Substitutions in a minibinder against a Neisseriales DNA repair methyltransferase

The starting design was a helical minibinder of 71 residues, set against the methylated-DNA--[protein]-cysteine S-methyltransferase from Neisseriales. All the structures and outcomes described here were computed from a structural model, so they are plausible predictions that have not been checked by measurement.

Target sequence, possibly one domain of the protein: MSYTAVIAAPFGHLGIVAPFQVVSRIEFLDASVPLLPPEPSSLAEEVERQLQEYFRHPGFHFDLPCRPQGTPFQQRVWQAIASLPSGATVSYGAIAQQLGSSARAVGQACGNNPLPIVIPCHRVLARSGLGGFNHSSAEQTLFIKFWLLRHEQQR

Starting binder sequence: QSDYDFDSPEGREVLEELVKELKKEFGDVTEEEVKALLQKFGFDAKELASSPKLRKMVIAFLKELLAEQRQ

Co-folded model of the target and the binder:
């Protein structure tokens, strides 16, 4: 996959795919992946600006043109998650109940979220702990989820 | 170097609390394992000692990490 930009984040690097009119993907990358500054005045530059605002201010509200691709069910899960404010959390089971589904199906849709942070799947927790997060290594992925949750509790 | 942060009186107390809570679900967890994880992720002993909320969050994080590793 060709990234439009690769930027620094407090927990590593982020890959941004926003080649045209919409943000299509955000990916967690190891810090060994080289940075790639966005083109000036591009959508990717605006994505970087808003992500950096969020890293400075956990209450920052993203305003980006997003068209996440997925099944109708995945879209419903992502829409339900998108309404969660910074600092709020919900269980997988609560979303499942709202959508007439199962916690496992909601968890799978969360794992397929193409726009983490912007669609705040880190705010969805398992009943007994943090739950899973994304498809990267389990250790680093859980640390990123913890970092995002802690960040949002400080504001 | 960060090993010594958890050798202070406050750090020892925090480490013992975290190990005690984690052993409730992971009987095989060791103090050395918990200390290594805290150091790996850069957790600060004084900050943990001063914040019960942070300790609860760190316990939840370590539970998920240990569950994944024991799969």
């Amino acid at each position: 996959m060709s990234y439009t930009a690769v930027i620094a984040a407090p927990f590593g690097h982020l890959g941004i795919v926003a080649p045209f009119q919409v943000v299509s993907r955000i990916e967690f990358l190891d810090a060994s992946v080289p940075l790639l500054p966005p083109e000036p005045s591009s959508l990717a530059e605006e994505v970087e600006r808003q992500l950096q605002e969020y890293f400075r201010h956990p209450g920052f509200h993203f305003d980006l043109p997003c068209r996440p691709q997925g099944t109708p069910f995945q879209q419903r899960v992502w829409q339900a998650i998108a309404s969660l404010p910074s600092g709020a959390t919900v269980s997988y089971g609560a979303i499942a109940q709202q959508l007439g589904s199962s916690a496992r199906a909601v968890g799978q849709a969360c794992g397929n979220n193409p726009l983490p942070i912007v669609i705040p799947c880190h705010r969805v927790l398992a009943r007994s702990g943090l739950g899973g997060f994304n498809h990267s290594s389990a250790e680093q992925t859980l640390f990123i989820k913890f970092w995002l949750l802690r960040h949002e509790q400080q504001r | 170097q960060s090993d010594y942060d958890f050798d202070s009186p406050e750090g020892r107390e925090v480490l013992e609390e975290l190990v005690k809570e984690l052993k409730k679900e992971f009987g095989d967890v060791t103090e050395e394992e918990v200390k290594a994880l805290l150091q790996k992720f850069g957790f600060d002993a004084k900050e943990l000692a001063s914040s019960p909320k942070l300790r609860k969050m760190v316990i939840a994080f370590l539970k998920e990490l240990l569950a994944e590793q024991r799969q």

Residues numbered up to 71 below belong to the binder, and those above 100 belong to the target. The binder laid its fourth helix along a target helix that presented a hydrophobic face made of L142, F143, F146 and L149, with E139 near one end and R150 near the other. Binder residues M57, V58 and F61 covered that face, joined by F41 from helix 2 and F43 from the following loop.

Around the rim, binder K40 formed a salt bridge with target E139, and binder E47 formed one with R150. At one end of the site, L54 leaned on R150 and K53 hydrogen bonded to Q153. At the other, E64 lay against the target loop from G129 to G131, L65 against E139, and E68 against A138. Each variant was made from the best design up to that point, which I call the working design.

1. According to the prediction, K53Q made the binder no better or worse at holding the target. The lysine on helix 4 had rested against target Q153 and hydrogen bonded to it. Glutamine gave up the packing but kept a hydrogen bond, which suggests that a neutral polar group served as well as a positive charge at this edge. The working design kept K53.

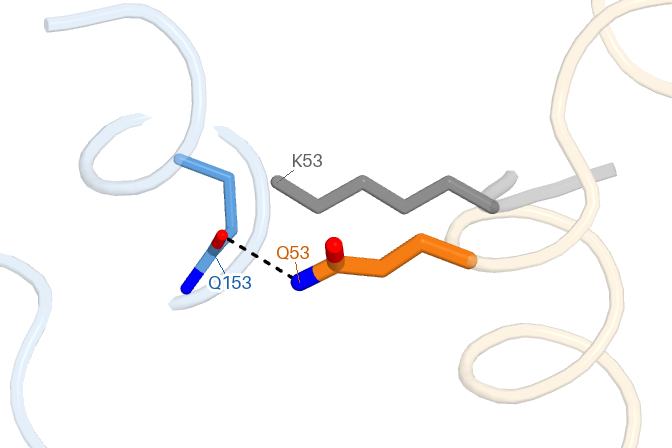
K53Q is shown beside target Q153, with the old side chain in gray, the new one in orange and the target in blue. Dashes in these pictures mark polar contacts in a single prediction; the description keeps to bonds found in a majority of the models.

2. The binder with F41D was expected to bind less avidly than the working design. The phenylalanine had reached from helix 2 to target E139 and F143. The aspartate could not be placed reliably, so the explanation is an inference: the substitution removed an aromatic partner for F143 and probably brought a negative charge close to the acidic E139. F41 stayed.

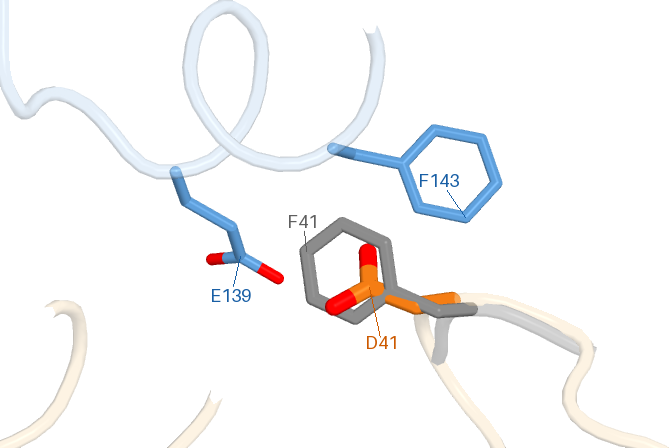
F41D is shown with target E139 and F143.

3. After K53Y and E64F together, the modeled interface was plausibly less stable. These positions lay toward opposite ends of helix 4, with K53 at target Q153 and E64 against G129, L130, G131 and L142. The model gave no dependable position for either new ring. A phenylalanine may be a poor match for a loop with exposed polar backbone, but neither substitution was tried alone, so the loss could not be assigned. Both were dropped.

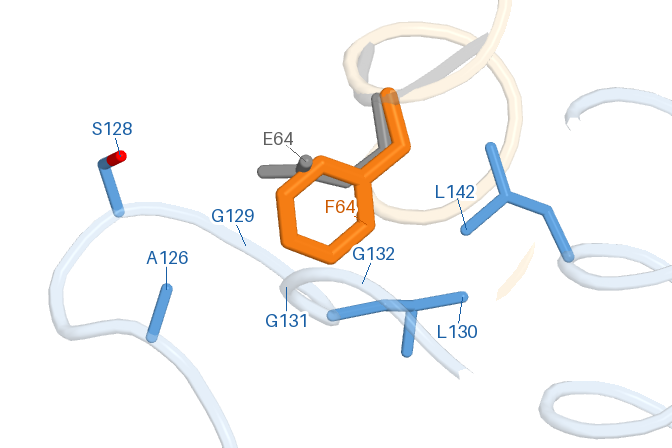
E64F is shown with the variant laid onto the earlier design's pose, near target residues including G129, L130, G131 and L142.

4. When E68D was modeled, the stability of the complex was essentially unaffected. The glutamate near the end of helix 4 had touched target A138, and the shorter aspartate touched neighboring S137 instead. The charge was conserved, and one peripheral contact was apparently worth about as much as the other. The substitution was not carried forward.

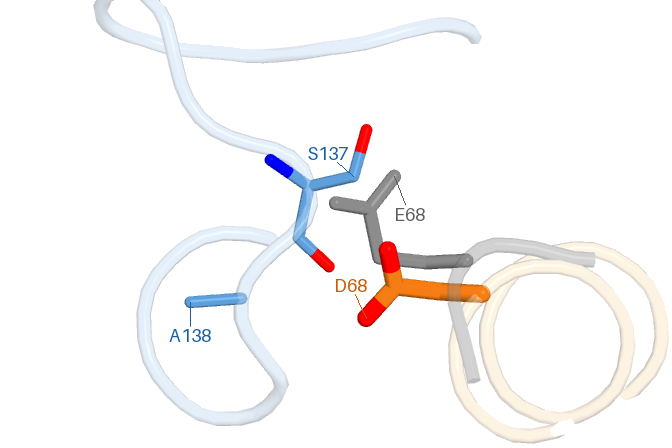
E68D is shown with target S137 and A138.

5. F43Y was predicted to make the binder worse at holding the target. From its loop, F43 had packed against target F146, whereas the tyrosine's placement was uncertain. Tyrosine adds only a hydroxyl, but that group needs room and is costly to bury without a hydrogen bond partner. Either could have mattered here, though the contacts did not settle it. F43 was retained.

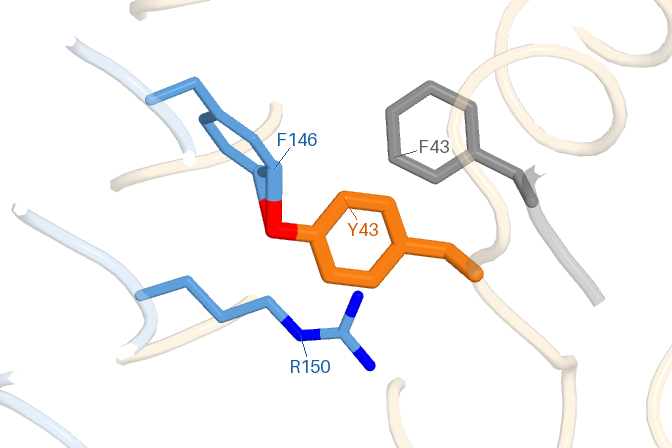
F43Y is shown with target F146 and R150.

6. With M57L, the binder was expected to bind far more avidly than the working design. The methionine on helix 4 had touched target F146, L149, R150 and Q153, and leucine kept all of these except Q153. Elsewhere, binder L54 gained contact with F146, the backbone of A60 hydrogen bonded to the backbone of target L130, and K53 lost its hydrogen bond to Q153. Leucine is branched and less flexible than methionine, and the changes on both sides of it suggest that it let the helix settle better on the hydrophobic face. This variant became the working design.

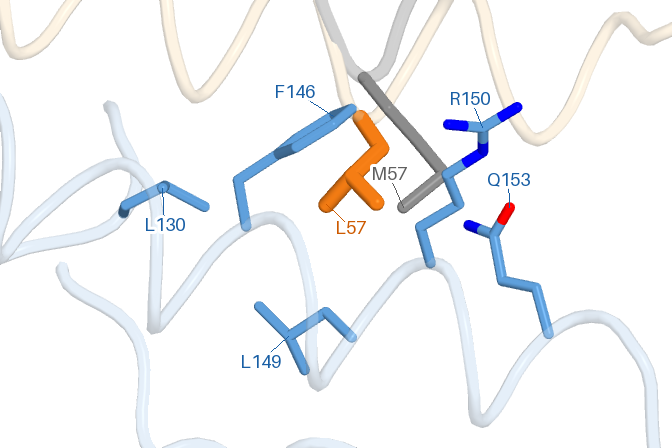
M57L is shown with target L130, F146, L149, R150 and Q153.

7. The computed interface after L54F was plausibly more stable. Both the old and the new side chain, early in helix 4, lay against target F146 and R150, so the gain did not come from a new partner. A likely reading is that the ring offered a broader surface to the same ones, since phenylalanine packs well against both another aromatic ring and the flat end of an arginine. F54 joined L57 in the working design.

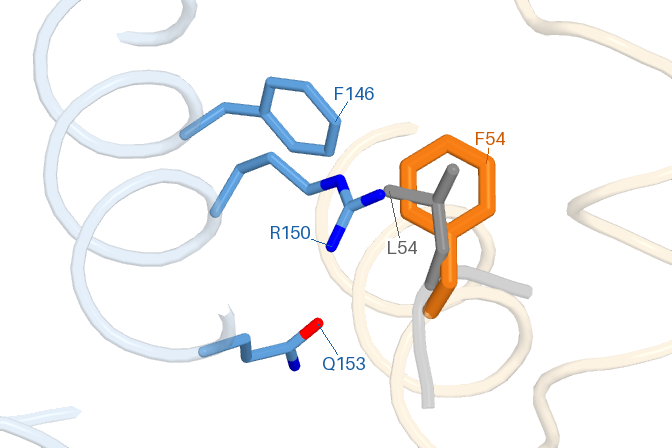
L54F is shown with target F146, R150 and Q153.

8. Modeling Q69R left the complex about as stable as before. The glutamine at the end of helix 4 had made no lasting contact with the target. Arginine reached target E139 and formed a salt bridge, while binder F41 lost its contact with that same residue. An exposed ion pair often adds little, because water already solvates both charges well, and that may have applied here. Q69 stayed.

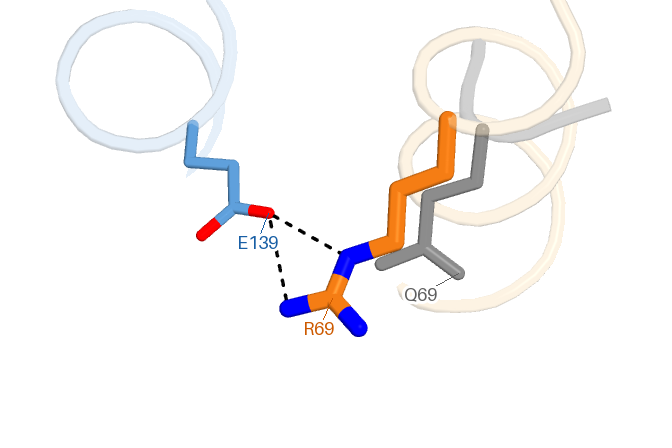
Q69R is shown with target E139.

9. By the prediction, E25A left the binder's hold on the target about the same. This glutamate on helix 1 had only grazed target S128, and alanine made no persistent contact at all. There was apparently little to lose by trimming the side chain. The working design kept E25.

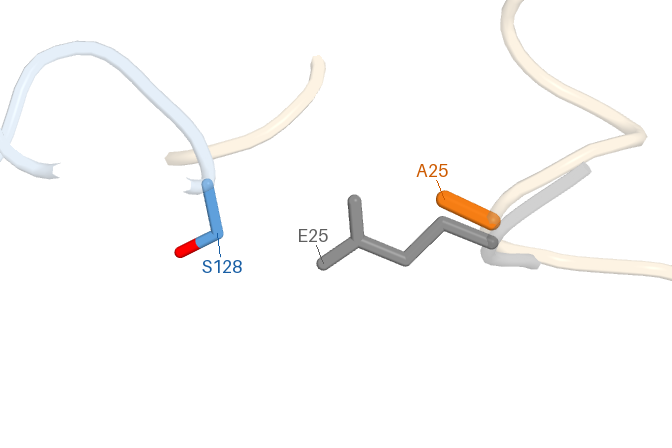
E25A is shown with target S128.

10. The binder carrying S51D and E64D was predicted to bind more avidly than the working design. S51, in the loop before helix 4, had no regular partner on the target, whereas D51 formed a salt bridge with R150. E64 had been lying against target L130, G131 and L142, with a hydrogen bond to the G131 backbone. The shorter D64 lay against G129, L130 and L142 and hydrogen bonded to the backbones of both L130 and G131. Binder E25 also gained a hydrogen bond to S128. Better charge pairing and a closer fit to the loop were both plausible causes, but their shares could not be separated. Both substitutions were carried forward.

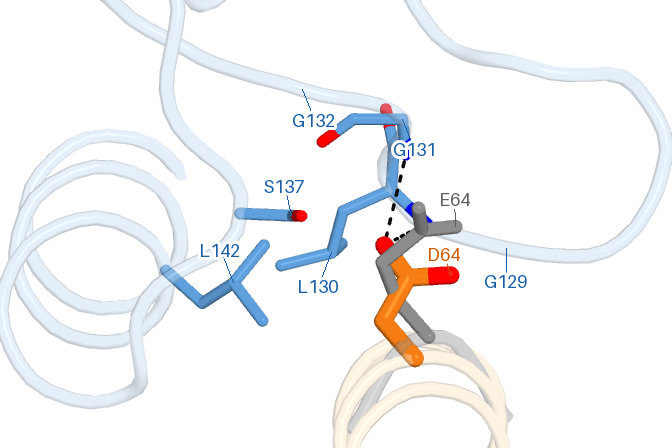
E64D is shown with the target stretch from G129 to G132, along with S137 and L142.

11. After E68T, the modeled interface was plausibly as stable as before. In the working design, E68 now hydrogen bonded to target S137, and threonine made a hydrogen bond to that residue's backbone. Together with variant 4, this suggested that the end of helix 4 accepted polar side chains of different lengths, charged or not. E68 remained.

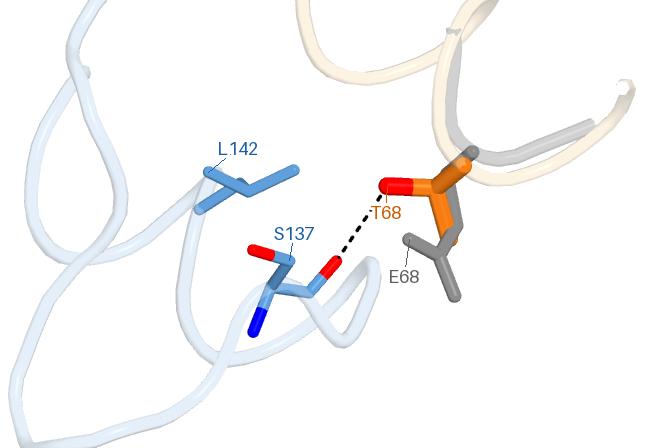
E68T is shown with target S137 and L142.

12. When F41L and F43Y were modeled together, the complex was strongly destabilized. Leucine at 41 lost the packing against target E139 and F143 and only brushed F146. The tyrosine at 43 still lay on F146, and binder L57 picked up a contact with Q153. Uncovering F143 would fit the result of F41D, but F43Y had also been unfavorable alone in the starting design, so both substitutions may have contributed. Neither was kept.

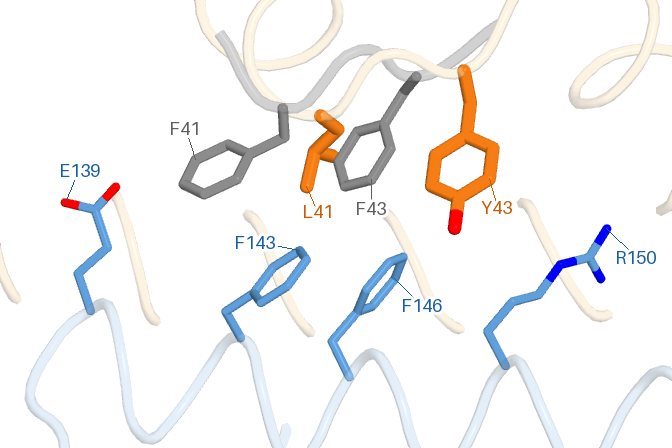
F41L and F43Y are shown with target E139, F143, F146 and R150.

13. According to the model, A60L made the binder neither better nor worse at holding the target. Alanine in the middle of helix 4 had sat against target G129 and L130, and leucine did likewise, while binder E25 lost its hydrogen bond to S128. The larger side chain seemed to be accommodated without finding anything new to grip. A60 stayed.

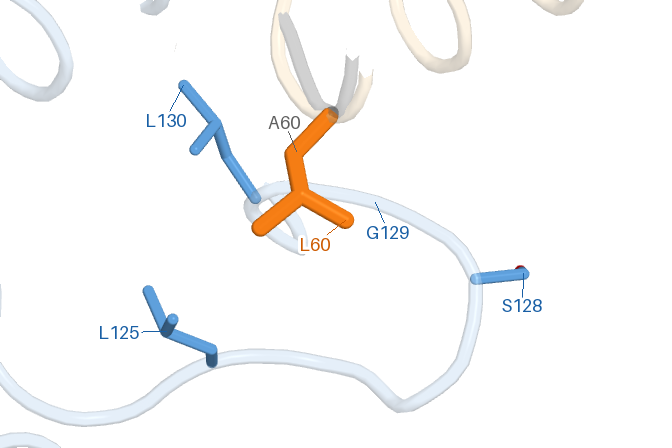
A60L is shown with target L125, S128, G129 and L130.

14. With Q69R, now tried on the design containing D51 and D64, the binder was expected to bind about as avidly as the working design. Arginine again replaced a glutamine that had no stable target contact, and again paired with E139. This time F41 lost nothing, so the more likely explanation for both results was that this salt bridge was simply worth little. It was not adopted.

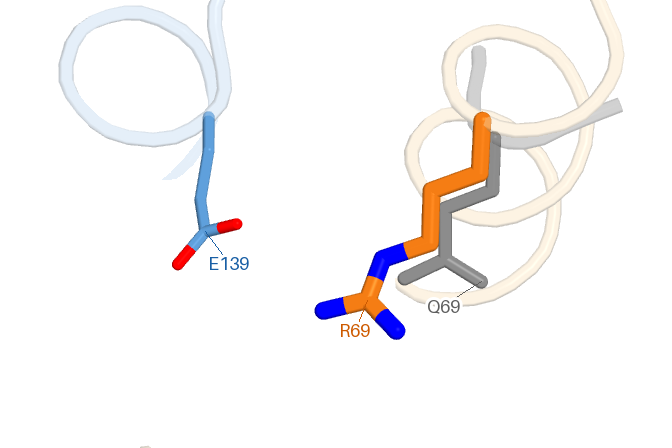
Q69R is shown beside target E139.

15. The predicted interface after L65V was plausibly just as stable. The leucine on helix 4 had rested on target E139, and the shorter valine made only glancing contact with E139 and L142. Hydrophobic packing against a charged residue at the rim was probably a minor contribution. The working design kept L65.

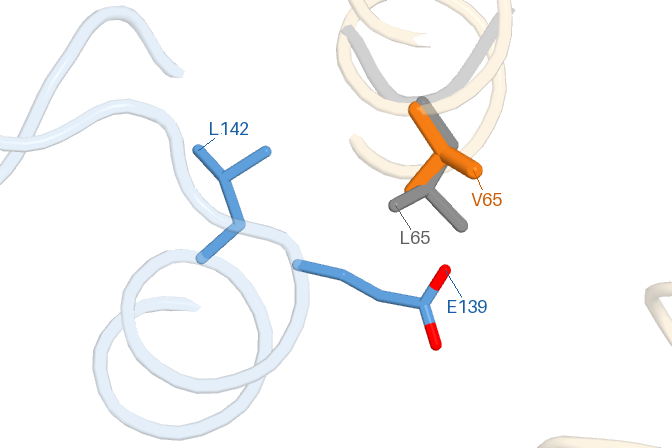
L65V is shown with target E139 and L142.

16. In the model, L57E greatly destabilized the complex. Leucine had packed against target F146, L149 and R150, and glutamate kept only F146. Although binder F43 gained contact with F143, the salt bridge from D51 to R150 disappeared, as did the hydrogen bonds from E25 to S128 and from the K53 backbone to Q153. The glutamate formed no salt bridge with nearby R150. It most likely put a charge on the hydrophobic face and disturbed how the whole binder sat. L57 was retained.

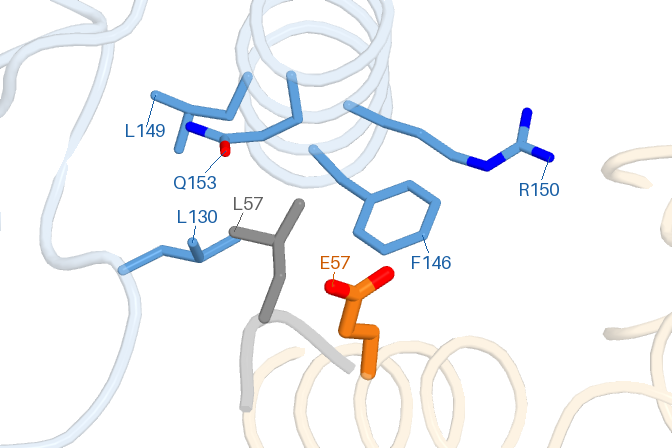
L57E is shown with target L130, F146, L149, R150 and Q153.

17. K53Q, repeated on the current working design, was predicted to leave the hold on the target about the same. By now K53 hydrogen bonded to target Q153 through its own backbone, and glutamine did the same. A backbone bond does not require a particular side chain, which probably explained the indifference. K53 stayed.

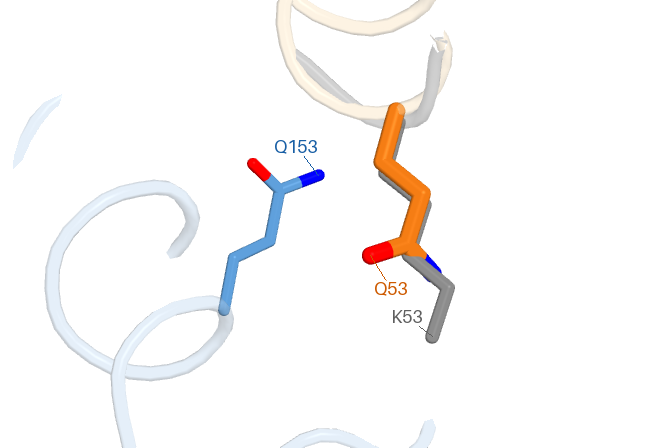
K53Q is shown with target Q153.

The best design overall was variant 10, which carried S51D, L54F, M57L and E64D. It was predicted to bind far better than the starting design, and its interface was modeled with confidence.

Final binder sequence: QSDYDFDSPEGREVLEELVKELKKEFGDVTEEEVKALLQKFGFDAKELASDPKFRKLVIAFLKDLLAEQRQ

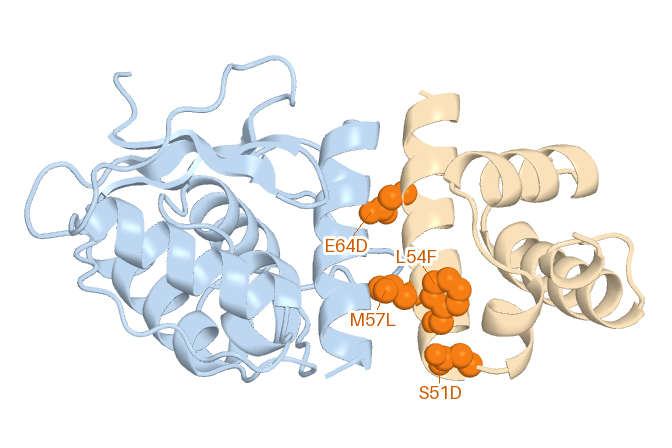
The whole final complex is shown with the target in pale blue, the binder in pale orange and the side chains that differ from the start as orange spheres.

For this target, the predictions favored close hydrophobic cover of the helix face around F143, F146 and L149. On the binder, that meant leucine at 57, which gave the largest gain from a single substitution, and phenylalanine at 41, 43 and 54. V58 and F61 completed the patch, although neither was varied. Around it, the predictions favored aspartates at 51 and 64, tested only as a pair, with one facing target R150 and the other the backbone of L130 and G131. The salt bridges from binder K40 and E47 were present in both the starting and final designs but were never tested.

Binder positions 25, 53, 60, 65, 68 and 69 tolerated the single substitutions tried without benefiting, even when a salt bridge was added. The things to avoid, by these predictions, were an acidic side chain at 41 or 57, tyrosine at 43 either alone or with leucine at 41, and the combination of tyrosine at 53 with phenylalanine at 64.